# Reading substitutions in an antibody against thioredoxin

The target is bacterial thioredoxin: MPVLVDAWAAWCGPCKMIAPVIDELAAEMAGRVRVAKLNVDENPMTASRYNLRSIPTLLLFKGGREADRIVGVHPKSEISRRLEQLIA

The starting antibody Fv, numbered sequentially along each chain, is: VH: EVQLVQSGAEVKKPGASVKVSCKASGYTFTKYFMSWVRQAPGQRLEWMGYIDPKSGVTKYNEKFTGRVTITRDTSASTAYMELSSLRSEDTAVYYCARLNATTTRDPSISFDYWGQGTLVTVSS VL: DIQMTQSPSSLSASVGDRVTITCRASQDILNFVNWYQQKPGKAPKLLLYYANKLQSGVPSRFSGSGSGTDYTLTISSLQPEDFATYFCQQAYMAPFTFGGGTKVEIK

Predicted complex (target, then binder):
């Protein structure tokens, strides 16, 4: 099952903006995509491992490997489109 | 009524440390992050860092790396800022400020309530 | 770090004047800008957040506009109590950074 990881921090203004969009997608795509959140301040080694130079960043995993990433703020429709491409 | 009451003015010599307190009332202390912001005479405001009072997790402005420590005592609804290895350029008014943040499509991240300020003077 | 460049550094105006203060960010900050008023010897007071949202208890003569890198605070009819220094602040990313201020003096 593909995984979407929302990389965020409490000091990140745009992260607050996209959080409800990600929650909506989690509900809409339940059973097809797993959604997780990564607080980069609480998980600095994981953030370093994935070279998270900026947030928000959405990491898209398929088969346990990073298949795509979406950097910055994007419309819900664009995020959904990329997730559908990953499932296909 | 939200109030942030800070400890009184301090005079320090170079090389010393200072610890400023900020007692919060009128809201649930653990619900909002507490920031520290300073203002040297005639200068702009400068964010020093914050603490999440619930978890104790901090974020610092790297300008102050190694010299600033922000802590809290949840039972006393009080935040603290300690600045070490003081220099004359650290002479400033130090404010605590509550960080208001929301996770809506119309978000806010702002300093909505401020303490009265604590003057720290560093002189030989 | 995101730099906030504020202009003018000072201005003089009469009671009743429309006052405009500008702030430019070194990158797009997606409306994550706040405006503060500071009177001598006092802490800053939040006026506006998220570019154009009015903080509770702030008079409606204060308004904000802008997008991208360029943001504006407007006082539609300057009052005697509006003599103060005004600061913008970006809330896009830590470290949170402030403009240099605009001192508003009443003629």
């Amino acid at each position: 099952m593909p995984v979407l990881v929302d990389a965020w921090a409490a000091w990140c203004g745009p992260c607050k903006m996209i959080a409800p969009v990600i929650d909506e997608l989690a509900a809409e795509m339940a059973g097809r995509v797993r959604v997780a959140k990564l607080n980069v301040d609480e998980n600095p080694m994981t953030a370093s491992r994935y070279n998270l130079r900026s947030i928000p960043t959405l990491l898209l995993f398929k088969g346990g490997r990073e298949a795509d990433r979406i950097v910055g703020v994007h419309p819900k429709s664009e995020i959904s489109r990329r997730l559908e491409q990953l499932i296909a | 009524e939200v109030q942030l009451v800070q400890s009184g003015a301090e005079v320090k010599k170079p090389g010393a440390s200072v610890k400023v307190s900020c007692k919060a009332s009128g809201y649930t202390f653990t619900k909002y992050f507490m920031s520290w912001v300073r203002q040297a005479p005639g200068q702009r405001l400068e964010w020093m860092g914050y603490i999440d009072p619930k978890s104790g997790v901090t974020k610092y402005n790297e300008k102050f790396t190694g010299r600033v420590t922000i802590t809290r005592d949840t039972s006393a609804s009080t935040a603290y800022m300690e600045l070490s290895s003081l220099r004359s350029e650290d002479t400033a008014v130090y404010y605590c400020a509550r960080l208001n943040a929301t996770t809506t499509r119309d978000p806010s991240i702002s300093f909505d309530y401020w303490g009265q300020g604590t003057l720290v003077t560093v002189s030989s | 770090d995101i730099q906030m460049t504020q202009s003018p550094s000072s201005l003089s105006a009469s009671v009743g004047d429309r006052v405009t203060i500008t702030c430019r960010a070194s990158q797009d900050i997606l409306n994550f800008v706040n405006w503060y008023q500071q009177k001598p010897g006092k802490a800053p007071k939040l006026l506006l957040y998220y570019a154009n949202k009015l903080q509770s208890g702030v008079p409606s003569r204060f308004s904000g506009s802008g997008s991208g890198t360029d943001y504006t605070l407007t006082i539609s009819s300057l009052q005697p109590e509006d003599f103060a220094t005004y600061f913008c602040q970006q809330a896009y990313m830590a470290p949170f950074t402030f403009g240099g201020g605009t001192k508003v003096e009443i003629k």

Every structure and binding change described here is a computational prediction, not an experimental observation.

## VH T103E and P107M

VH Thr103 rests against the target's Lys16, and VH Pro107 against its Lys16 and Met17. What happens with T103E and P107M together?

The pair is predicted to destabilize the complex greatly, and the candidate has no reliable pose. Glutamate beside lysine sounds attractive, but losing proline may loosen CDR-H3. Either substitution could be responsible.

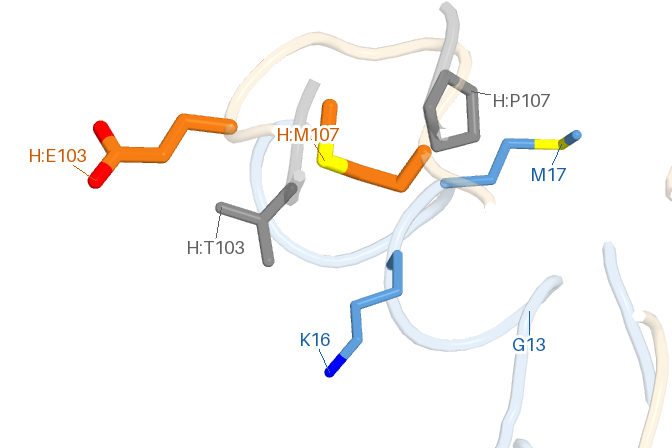
VH T103E and P107M, laid onto the earlier pose near target Gly13, Lys16 and Met17, with old side chains gray, new ones orange and target residues blue. In every panel, a dashed line is a polar contact in that particular model; the discussion ignores those that don't recur across predictions.

## VH R105K and VL Y92W

VH Arg105 forms a salt bridge with the target's Glu24. VL Tyr92 lies against target Pro14, and its backbone hydrogen-bonds to that of target Gly13. How do the conservative substitutions R105K and Y92W fare?

They bring a large predicted loss, with the binding geometry left uncertain. Charge and aromatic character are preserved, so reach or shape may matter at one or both positions.

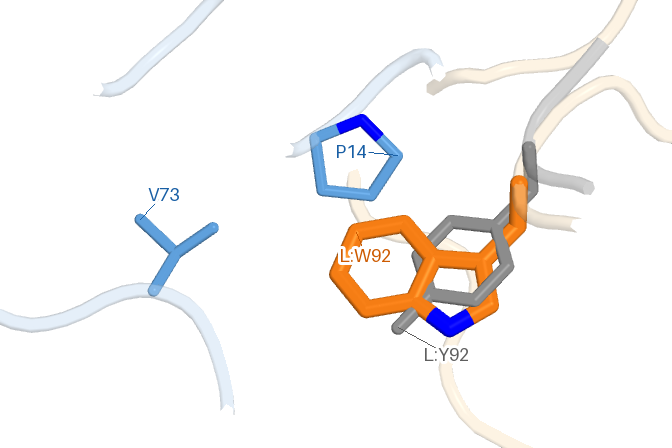
VL Y92W beside target Pro14 and Val73.

## VH I109R and VL Y92M

VH Ile109 packs against the target's Lys16, while VL Tyr92 meets its Gly13 and Pro14. What do I109R and Y92M do?

The modelled interaction gets much weaker, and no dependable pose emerges. Arginine might repel the target's lysine, and methionine lacks a flat face to lay against proline, though these effects cannot be separated.

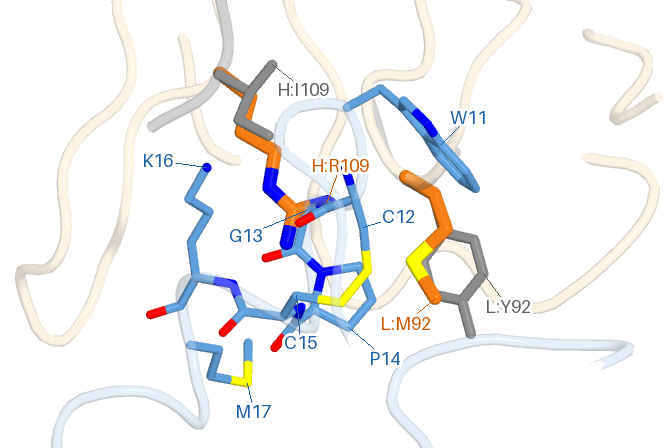
VH I109R and VL Y92M, laid onto the earlier pose beside the target stretch from Trp11 to Met17.

## VL F96M

VL Phe96 sits against the target's Trp11. Can another hydrophobic residue do that job, as in F96M?

The result is a predicted loss, and the candidate's placement is uncertain. Since this substitution comes alone, it suggests that a rigid aromatic ring suits the tryptophan better than a flexible chain.

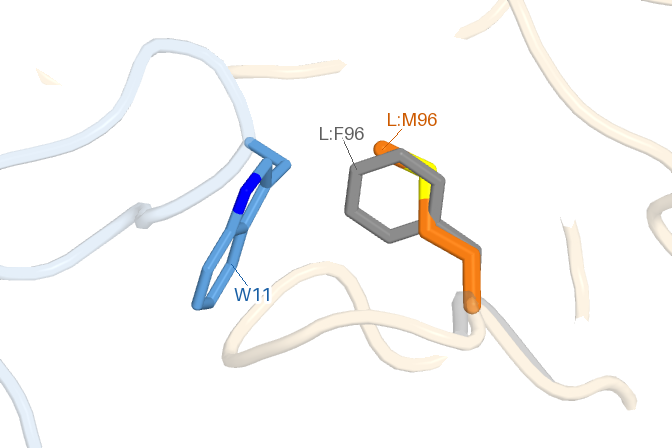
VL F96M, laid onto the earlier pose next to target Trp11.

## VH R105F and VL A94K

VH Arg105 pairs with the target's Glu24, and VL Ala94 tucks against its Trp11. What follows from R105F with A94K?

This candidate is predicted to destabilize the complex severely, and it cannot be placed with confidence. Phenylalanine cannot form the salt bridge, and lysine may be too long and polar for alanine's spot.

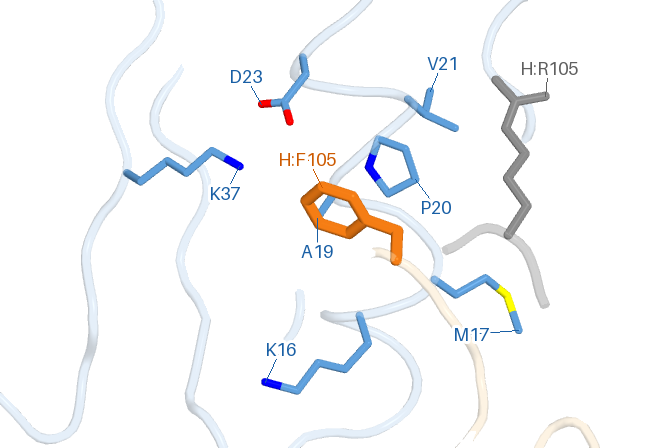
VH R105F, laid onto the earlier pose near target Lys16, Met17, Pro20 and Asp23.

## VH F33T and T104I

VH Phe33 contacts the target's Ala10, whereas VH Thr104 only grazes its Lys16, Met17 and Pro20. How does the complex respond to F33T and T104I?

The modelled interaction gets weaker, with no trustworthy pose. Removing the ring may cost more packing than isoleucine adds, although isoleucine could itself fit poorly.

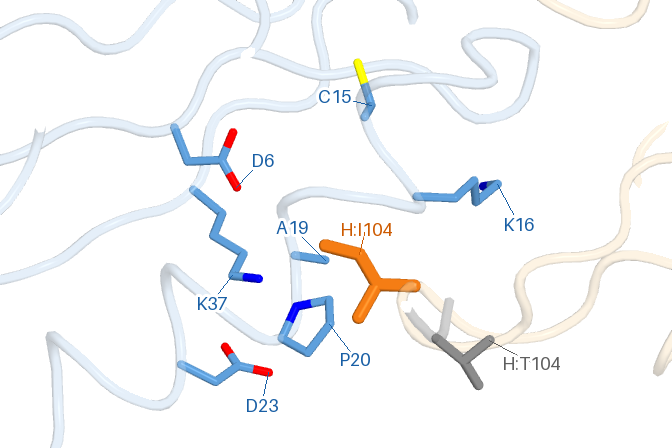
VH T104I, laid onto the earlier pose near target Lys16, Ala19 and Pro20.

## VL M93N

VL Met93 also leans on the target's Trp11. What does the shorter, polar side chain of M93N do there?

Predicted binding is essentially unchanged, so the starting design remains the running best. Asparagine keeps the contact and hydrogen-bonds to target Ser54 and the backbone of target Ile55. Elsewhere, VH Tyr50 gains hydrogen bonds, but CDR-H3 loses packing on target Lys16 and the salt bridge to target Glu24. These changes may cancel.

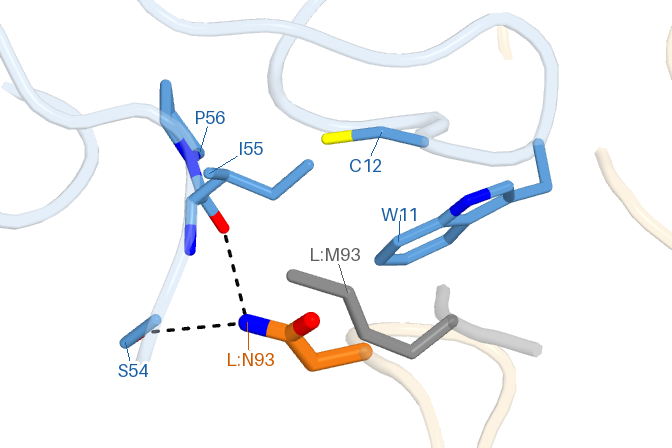
VL M93N among target Trp11, Ser54 and Ile55.

## VH T103V and VL A94V

VH Thr103 touches the target's Lys16, and VL Ala94 its Trp11. What comes of valine at both, through T103V and A94V?

A large predicted loss follows, and the pose is unreliable. Valine resembles threonine in shape but lacks its hydroxyl, and it is bulkier than alanine. Both replacements of VL Ala94 so far are larger, hinting at tight space, but neither comes alone.

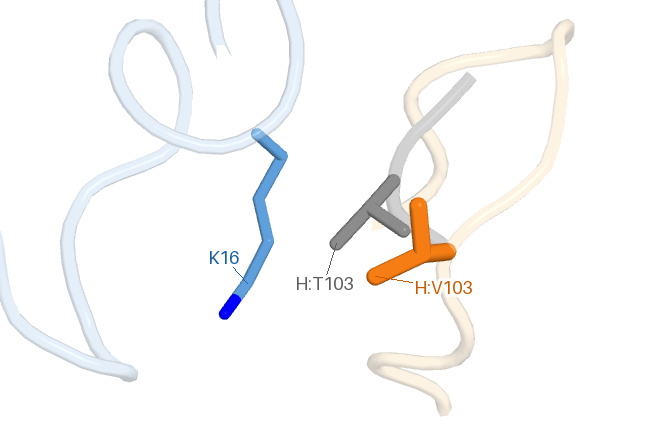
VH T103V, laid onto the earlier pose beside target Lys16.

## VL Y50P and Y92H

VL Tyr50 just brushes the target's Met17, while VL Tyr92 covers its Pro14. What is the effect of Y50P and Y92H?

Together they are predicted to destabilize the complex heavily, leaving its geometry in doubt. Proline could distort CDR-L2 even from a marginal position, and histidine offers a smaller, more polar ring.

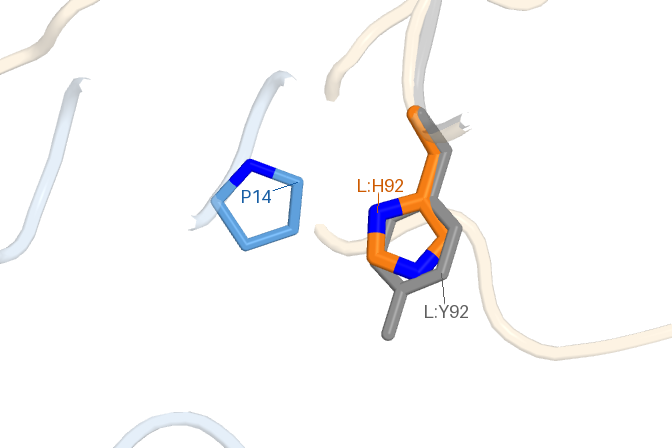
VL Y92H, laid onto the earlier pose beside target Pro14.

## VL F32L and F96N

VL Phe32 spans Gly13, Pro14 and Met17 on a target helix, and VL Phe96 meets the target's Trp11. Where do F32L and F96N lead?

The modelled interaction gets far weaker, without a dependable pose. Losing both rings probably strips packing from two patches. That agrees with F96M, though the share due to F32L is unknown.

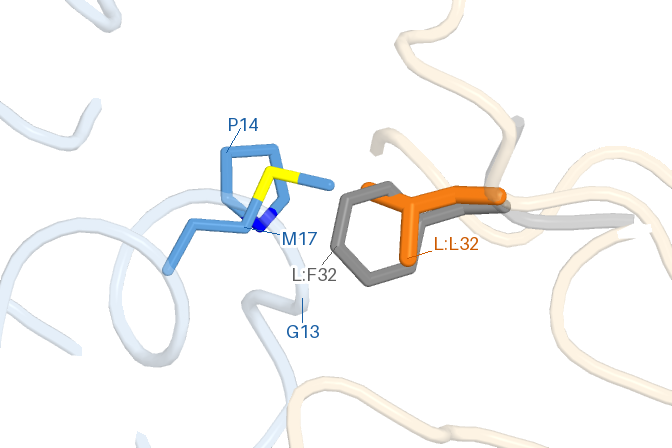
VL F32L facing target Gly13, Pro14 and Met17.

## VH A101L and T102P

VH Ala101 and Thr102, in CDR-H3, make only glancing contact with the target's Lys16. What do A101L and T102P change?

The pair is predicted to stabilize the complex, and this candidate becomes the running best. The pose shifts: VH Pro102 packs on target Ala10, Trp11, Gly13 and Lys16, while VH Leu101 skims target Ala10 and Trp11. VH Phe33 moves from target Ala10 to Trp11, and VH Tyr50 gains hydrogen bonds to target Trp11 and Asp41.

The contact between VH Thr103 and target Lys16 disappears, as does the salt bridge to target Glu24, so neither is essential in this pose. A stiffer loop with more nonpolar packing may explain the gain, which belongs to the pair.

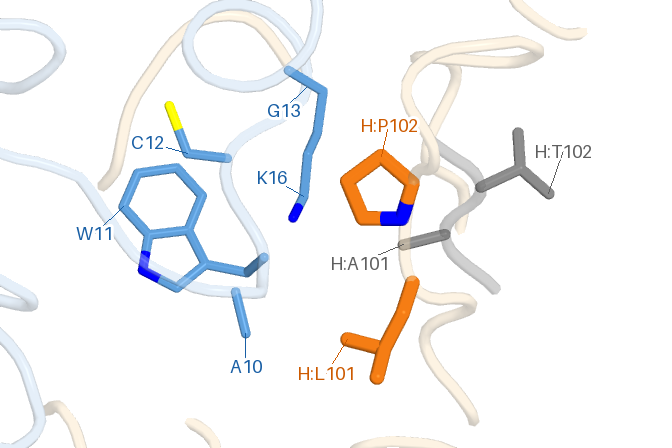
VH A101L and T102P near target Ala10, Trp11, Gly13 and Lys16, with the old binder laid onto the new pose.

## VH Y50L and I109L

In the running best, VH Tyr50 packs on the target's Trp11 and hydrogen-bonds to its Trp11 and Asp41. VH Ile109 hardly reaches that tryptophan. How do Y50L and I109L compare?

The modelled interaction gets stronger, and both substitutions join the running best. Each leucine packs on target Trp11, and VH Phe33 regains target Ala10, although VH Pro107 slips off target Gly13. A closer nonpolar fit may outweigh the lost hydrogen bonds, which have to compete with water.

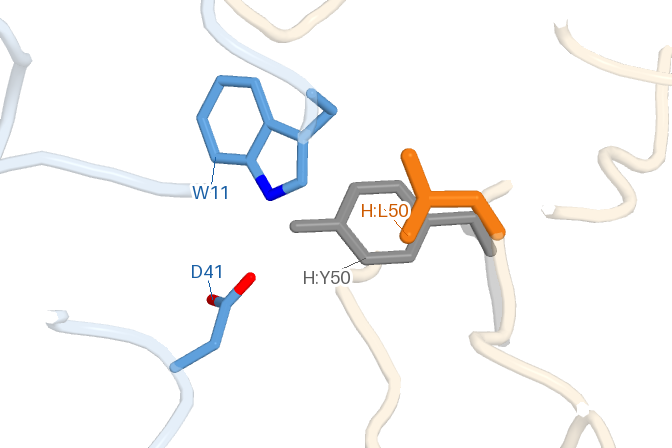
VH Y50L near target Trp11 and Asp41.

## VH F33L

VH Phe33 now rests on the target's Ala10. What does leucine do here, in F33L?

It brings a predicted loss, so phenylalanine stays. The leucine packs on target Trp11 instead, VH Pro102 loses that contact, and VL Tyr50 picks up target Met17. The larger ring may support its neighbours' fit, a reading also consistent with the candidate containing F33T.

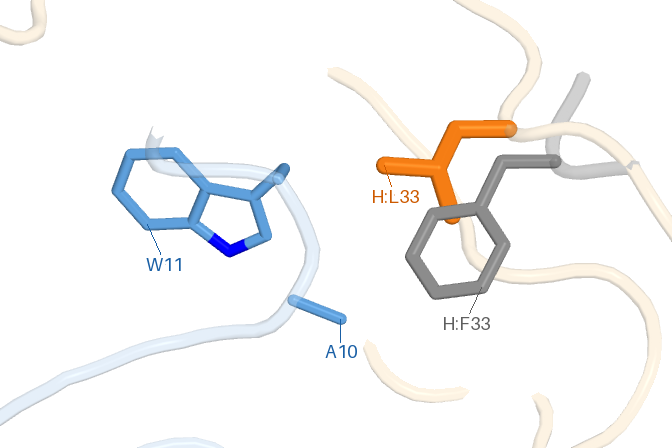
VH F33L beside target Ala10 and Trp11.

## VL F32W and Y92W

VL Phe32 lies across the target's Gly13, Pro14 and Met17, with VL Tyr92 also on target Pro14. What happens when F32W and Y92W enlarge both rings?

The candidate is predicted to destabilize the complex sharply, and its pose is uncertain. Two tryptophans may crowd this end of the helix. Every candidate replacing VL Tyr92 fares much worse, though always with a second substitution.

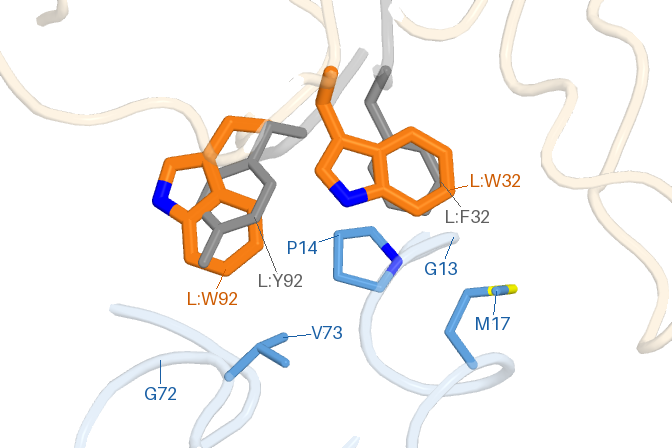
VL F32W and Y92W near target Gly13, Pro14, Met17 and Val73.

## VL A91M

VL Ala91 makes only faint contact with the target's Pro14. What does the longer side chain of A91M bring?

It gives a predicted gain and is carried into the running best. Methionine still only grazes target Pro14, and VH Leu109 loses its packing on target Trp11, so the contacts do not explain the result.

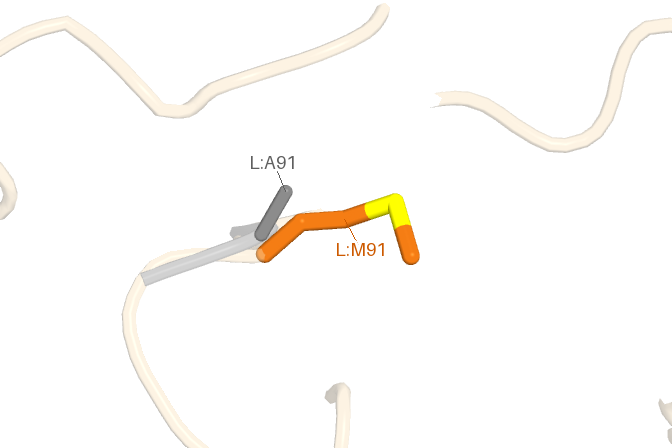
VL A91M, with no target residue close enough to be drawn.

## The resulting design

The best design overall carries VH Y50L, A101L, T102P and I109L with VL A91M: VH: EVQLVQSGAEVKKPGASVKVSCKASGYTFTKYFMSWVRQAPGQRLEWMGLIDPKSGVTKYNEKFTGRVTITRDTSASTAYMELSSLRSEDTAVYYCARLNLPTTRDPSLSFDYWGQGTLVTVSS VL: DIQMTQSPSSLSASVGDRVTITCRASQDILNFVNWYQQKPGKAPKLLLYYANKLQSGVPSRFSGSGSGTDYTLTISSLQPEDFATYFCQQMYMAPFTFGGGTKVEIK

Its predicted binding is far stronger than that of the starting design, and its interface is modelled with confidence.

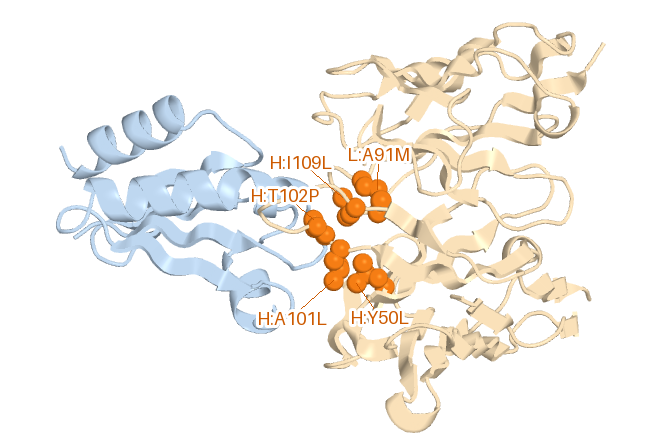
The whole final complex, with the target pale blue, the binder pale orange and side chains that differ from the start as orange spheres.

## What this thioredoxin wants from a binder

The predictions favor a largely nonpolar enclosure around the target's loop residue Trp11. VH Phe33 and VL Phe96 supply rings, VH Leu50, Leu101 and Pro102 add aliphatic surface, and VH Lys59 and the small VL Ala94 complete it.

On the adjoining target helix, they favor VL Phe32 over Gly13, Pro14 and Met17, VL Tyr92 on Pro14, VH Pro102 against Gly13 and Lys16, and VH Pro107 on Met17. At the edges, VH Val57 meets target Asp41 and VL Leu30 meets target Val73. Methionine is preferred to alanine at VL position 91, for unclear reasons.

The clearest thing to avoid is replacing the ring of VH Phe33 or VL Phe96 with an aliphatic chain. Paired substitutions also argue, less directly, against altering VL Phe32 or Tyr92 and against enlarging VL Ala94. Added hydrogen bonds do not guarantee a predicted gain, and the models favor close packing around the target's tryptophan even when polar contacts are given up.